Student: The target is the DUF5642 domain-containing protein of Mycolicibacterium parafortuitum: MVATARLMSVIVLSAAAATACGAPDASTAQTGLDVSRLSEVAAELPEADYIVKTGRLTRYPEENTEIAEDFVLFGTPAEAEPQECVLQLKPVKVQPGSSGMRVSGDPVRGDGGIRIVAYTDTVQTSELMNPACQRFRYSAPQLHVEGTVQQLTPPVIDDAGLVALKNQVDENALADYYYGALLEDPEGLESHVYVSVQARLDRDAEYEPLVPDLLVKAVAAVRGR

The starting minibinder is: KKSFEEKKKDYKEAFKILKRKFRILKKIATDDDENRKIVFEFDKERKELEKEVDNIVDDEDDPKKIEKLMKEFYLALKDLKFKLF

Tutor: Every structure and binding effect here is a model's prediction, not an experimental finding.

Student: Do the binder substitutions D32->F, E72->L and F85->L favour binding or disfavour it?

Tutor: They are predicted to disfavour it. Loop residue F32 newly reaches target G55 and R102, while L72 makes no lasting contact. The terminal L85 meets target A68 but loses the backbone hydrogen bond to R102. Any of the three could be responsible.

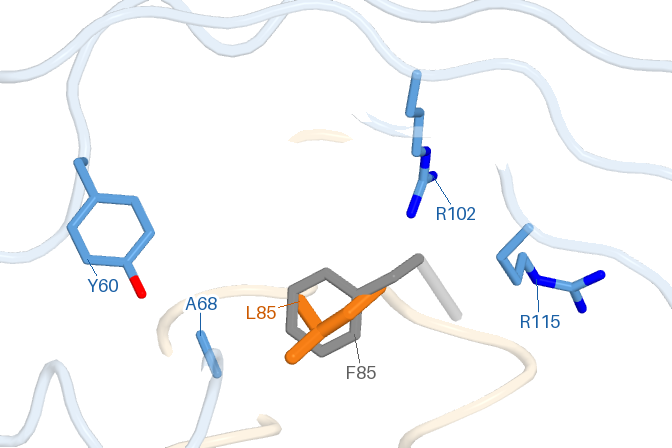
F85->L near target A68 and R102, with the old side chain gray, the new orange and target residues blue. In every panel, a dashed line is a polar contact in that particular model; the text goes by what most predictions agree on, which may be fewer bonds.

Student: True or false: with K21->R, L75->H and A76->L, the binder no longer binds as well as the incumbent.

Tutor: False; predicted binding is about equal. In helix 1, R21 keeps lysine's contacts with target I67 and F74 but drops the salt bridge to E66, suggesting that bridge is dispensable. In helix 3, H75 keeps target V169 but loses N172, and L76 stays unengaged. The starting design remains the incumbent.

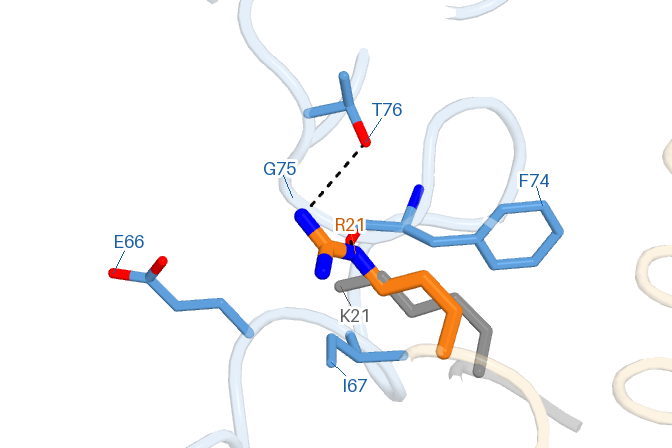
K21->R with target E66, I67 and F74.

Student: I'm curious whether L18->A, D32->S and E34->D leave the target more firmly bound.

Tutor: No, probably less firmly, the predictions suggest. Shortening helix 1's L18 nearly removes its hydrophobic contact with target L143. That may outweigh the new salt bridge from D34, in helix 2, to target K53. S32, like the aspartate, makes no steady contact.

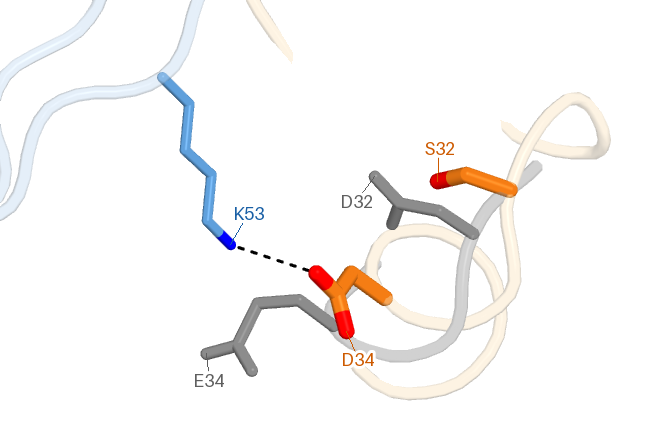
E34->D and D32->S with target K53.

Student: Do A14->T, I17->Y and E34->K help or hurt?

Tutor: Neither, it seems, in the model. On helix 1, T14 gains a hydrogen bond to the target's Q142 backbone, and Y17 adds one to T76 while keeping isoleucine's contacts with Q142 and L143. K34 pairs with target D106. These polar gains may merely repay the cost of displacing water.

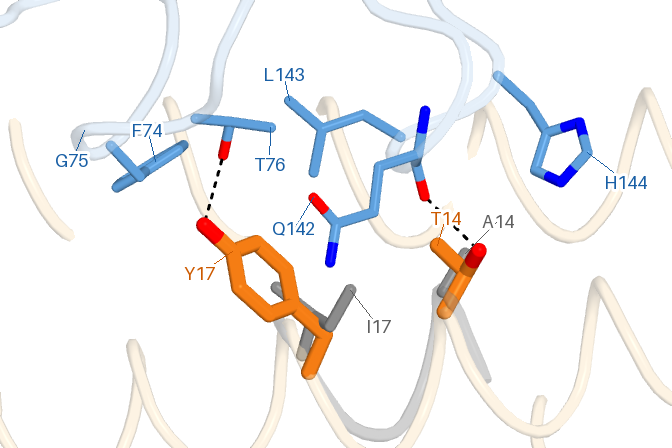
I17->Y and A14->T with target T76, Q142 and L143.

Student: True or false: I17->Y, M70->H and D79->N weaken binding.

Tutor: False; it is predicted to bind about as well. Y17 again reaches target T76. In helix 3, H70 hydrogen-bonds to the backbone of target L143, which methionine only grazed. N79 swaps the salt bridge with target R200 for a hydrogen bond, so a neutral partner seems tolerable there.

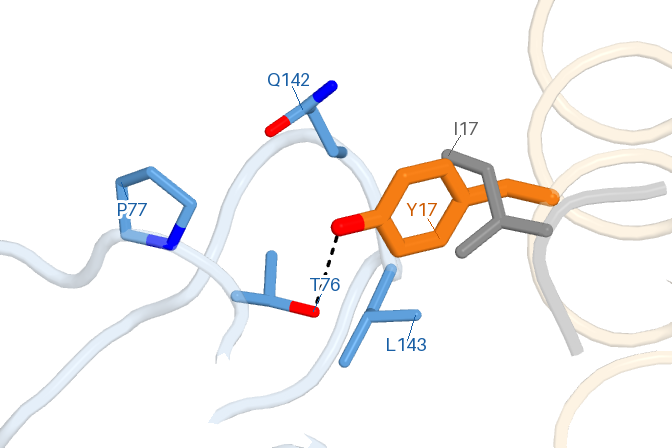
I17->Y with target T76, Q142 and L143.

Student: Would D10->S, I56->L and F85->M hold the target more firmly?

Tutor: Yes, more firmly, by prediction. S10, in helix 1, hydrogen-bonds to target H144, which aspartate hardly reached. Loop position 56 stays off the interface. Flexible M85 gives up the backbone bond to target R102 and only brushes it and its surroundings. Binder K71 also gains a salt bridge to target D170. No single substitution can take the credit, and all three enter the new incumbent.

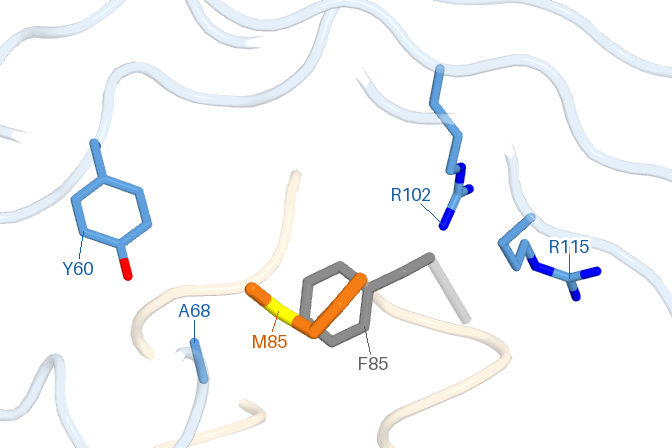
F85->M with target A68 and R102.

Student: Which way do I17->M, N35->S and L75->I move binding?

Tutor: The model disfavours them. M17 keeps target Q142 and L143, S35 in helix 2 loses a faint contact with R102, and I75 shifts from A173 to N172. Binder K71's salt bridge to target D170 disappears, perhaps because the branched isoleucine seats helix 3 differently.

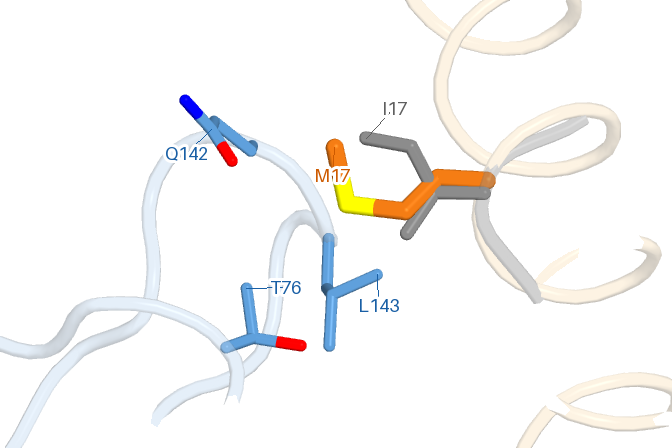
I17->M with target Q142 and L143.

Student: True or false: with E34->N, L77->I and F82->Y, the binder falls behind the incumbent.

Tutor: True, it is predicted to bind far less well. N34 loses the salt bridge to target K53, while I77 in helix 3 still touches target F74. Further along, Y82 hydrogen-bonds to target D176 and Q198 but loses I114 and A199. Its hydroxyl may keep the ring from settling against these strands.

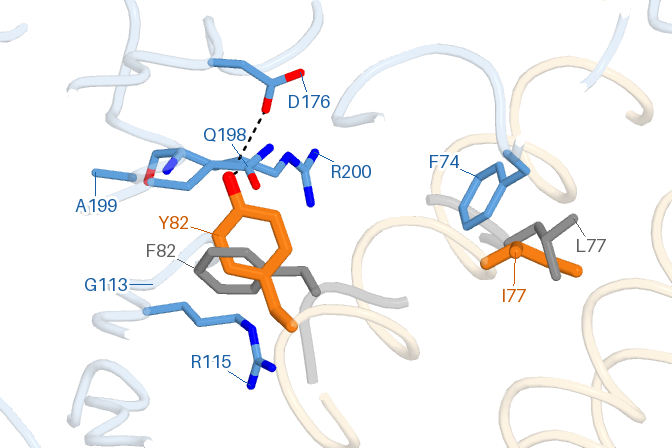
F82->Y and L77->I with target F74, D176, Q198 and A199.

Student: I wonder whether Y11->R, L75->A and F82->W tighten the hold.

Tutor: No, the computed hold is much weaker. R11 loses the contact that tyrosine made from helix 1 to target H144, and the small A75 no longer reaches A173. W82 keeps phenylalanine's contacts and adds target G112, but its bulk may displace the binder, since helix 1 also loses contacts with target L143.

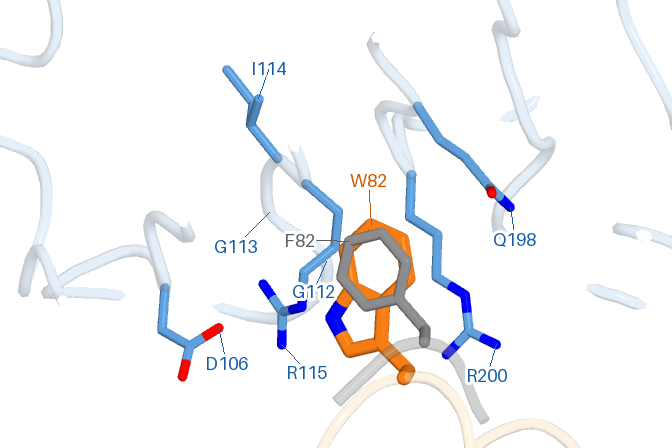
F82->W with target G112, R115 and R200.

Student: Do Y11->T, Y74->W and D79->S favour binding?

Tutor: They disfavour it in the prediction. T11 scarcely reaches target H144, and S79 loses the R200 salt bridge with nothing in its place. W74, in helix 3, preserves tyrosine's hydrophobic contacts and its bond to the target's V72 backbone, so the two shortened side chains are likelier culprits.

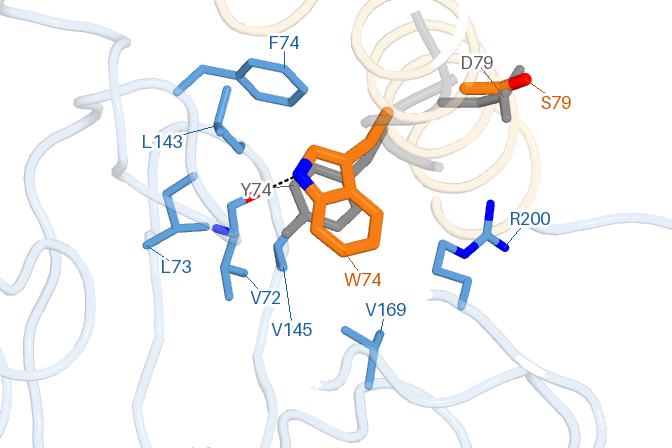
Y74->W and D79->S with target V72, F74, V145 and R200.

Student: True or false: N35->Q, L77->E and F82->W make a poorer binder.

Tutor: True, far poorer by prediction. The model finds no reliable arrangement for this mutant, so its contacts cannot be read. Plausibly, a charge at 77 suits target F74 badly where leucine lay against it, and tryptophan crowds position 82. The effect of Q35 is unknown.

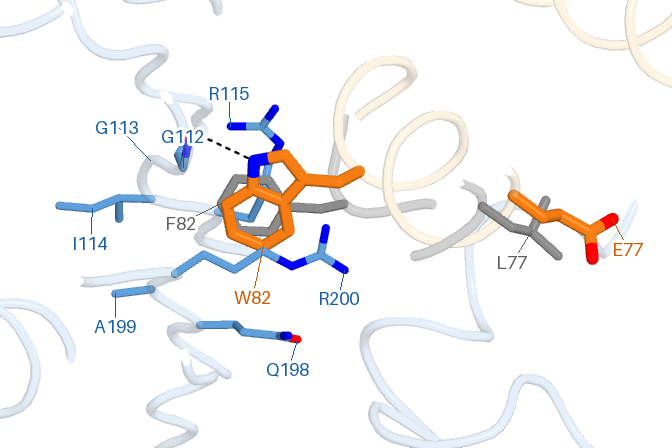
F82->W and L77->E with target R115, Q198 and R200.

Student: Is the target bound more firmly with K21->E, I28->L and F82->Y?

Tutor: No, less firmly, according to the model. The shorter, acidic E21 loses target I67 and the hydrogen bond to the F74 backbone, both of which lysine and arginine provide. L28, in helix 1, moves from target P61 to N64 and I67. Y82 again loses target I114, and this time the backbone bond to R115 too.

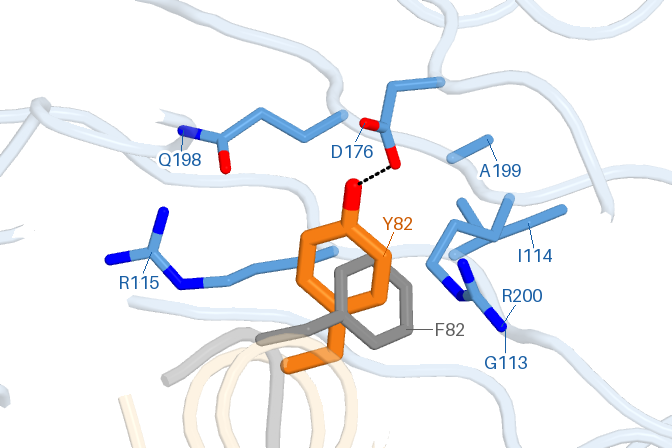
F82->Y with target I114, R115 and R200.

Student: Are L18->F, L25->E and M85->E favourable or unfavourable?

Tutor: Strongly unfavourable, as computed. F18 keeps target L143 but loses F74. E25, in helix 1, almost lets go of target I67, a nonpolar partner better suited to leucine. E85 only skims target R102, forming no salt bridge to offset its charge.

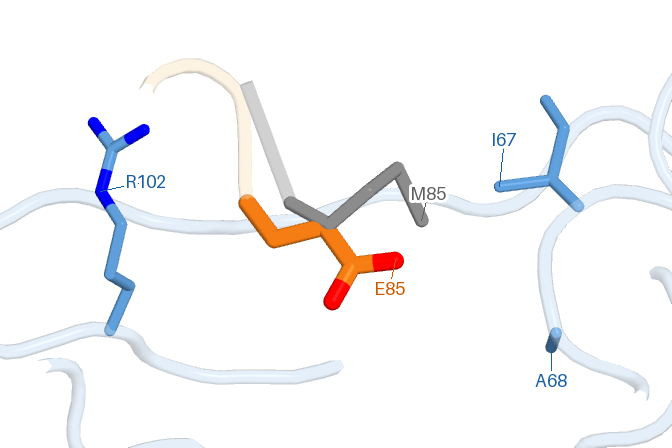
M85->E with target I67, A68 and R102.

Student: True or false: Y11->S, L25->I and Y74->I cost the binder some grip.

Tutor: True, and the predicted loss is large. S11 hardly meets target H144, whereas I25 retains I67. I74 keeps target V145 and gains L143, but loses F74, V169 and the bond to the V72 backbone. Removing both aromatic rings probably leaves this patch poorly covered.

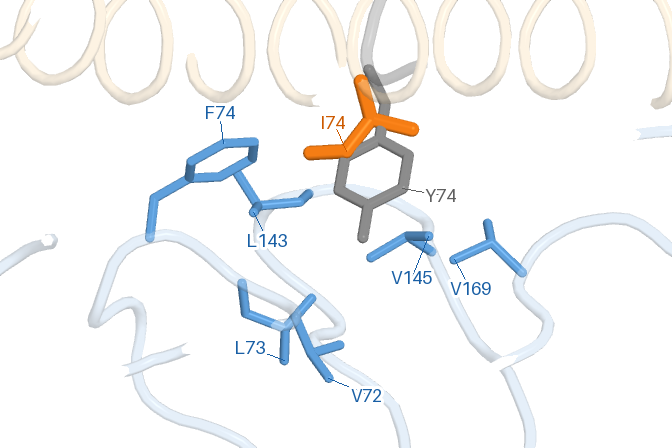
Y74->I with target V72, F74, L143 and V145.

Student: I'd like your view on whether E34->N, D62->S and F82->L strengthen the hold.

Tutor: Yes, the predicted hold is firmer. L82 keeps target G113, R115, Q198, A199 and R200, though it loses I114 and the backbone bond to R115; a compact hydrophobe may simply fit more easily. N34 stays against target K53, giving up the salt bridge but also the repulsion from D106. S62, in helix 3, is off the interface. N34 also appeared in a much weaker mutant, which hints at L82 without isolating it. All three pass into the new incumbent.

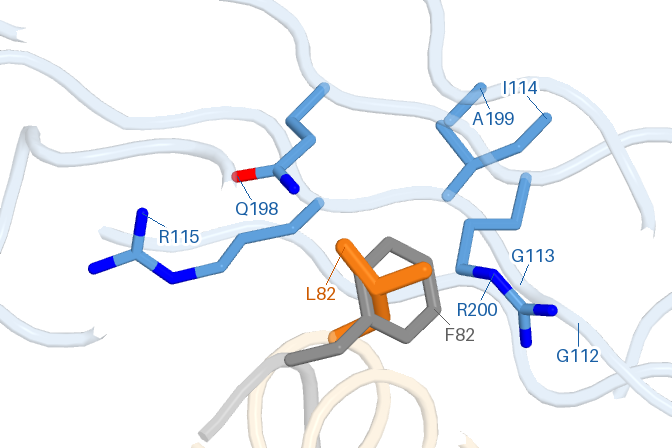
F82->L with target G113, R115, Q198 and R200.

Student: Do N34->D, Y74->F and M85->F favour binding or disfavour it?

Tutor: Neither, going by the predictions. D34 still rests on target K53. The binder's new F74 loses the bond to the target's V72 backbone but keeps target F74 and V145 and adds L73 and L143, so the ring seems to matter more than the hydroxyl. F85 trades a backbone bond to target R102 for contact with K53 and T54. The incumbent stands.

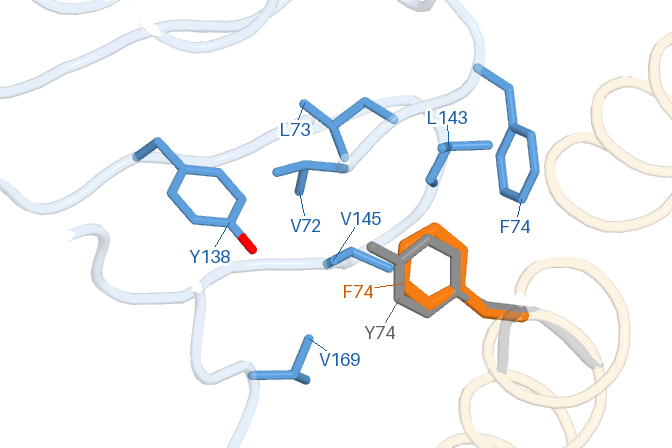
Y74->F with target V72, L73, F74 and V145.

Student: Which design is best overall?

Tutor: The one carrying D10->S, E34->N, I56->L, D62->S, F82->L and F85->M, predicted to bind far better than the start: KKSFEEKKKSYKEAFKILKRKFRILKKIATDDDNNRKIVFEFDKERKELEKEVDNLVDDEDSPKKIEKLMKEFYLALKDLKLKLM

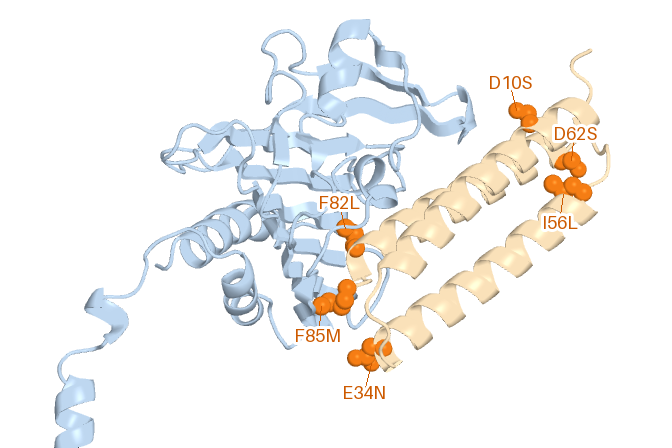
The final complex, with the target pale blue, the binder pale orange and side chains that differ from the start as orange spheres.

Student: What does this target want from a binder?

Tutor: The predictions favour hydrophobic cover of target I67, F74, L143 and V145 by helices 1 and 3, with leucine at binder positions 18 and 77 and tyrosine or phenylalanine at 74. They favour Y11 and S10 beside target H144, a long basic residue at 21 reaching the target's F74 backbone, and leucine at 82 against R115, Q198 and R200. Around these, binder K71, K78 and D79 pair with target D170, D176 and R200.

Since substitutions always came in groups, the warnings are inferences. The predictions argue against tyrosine or tryptophan at 82, glutamate at 21, 25, 77 or 85, and replacing the rings at 11 and 74 with nonaromatic residues. Extra hydrogen bonds alone do not reliably improve predicted binding.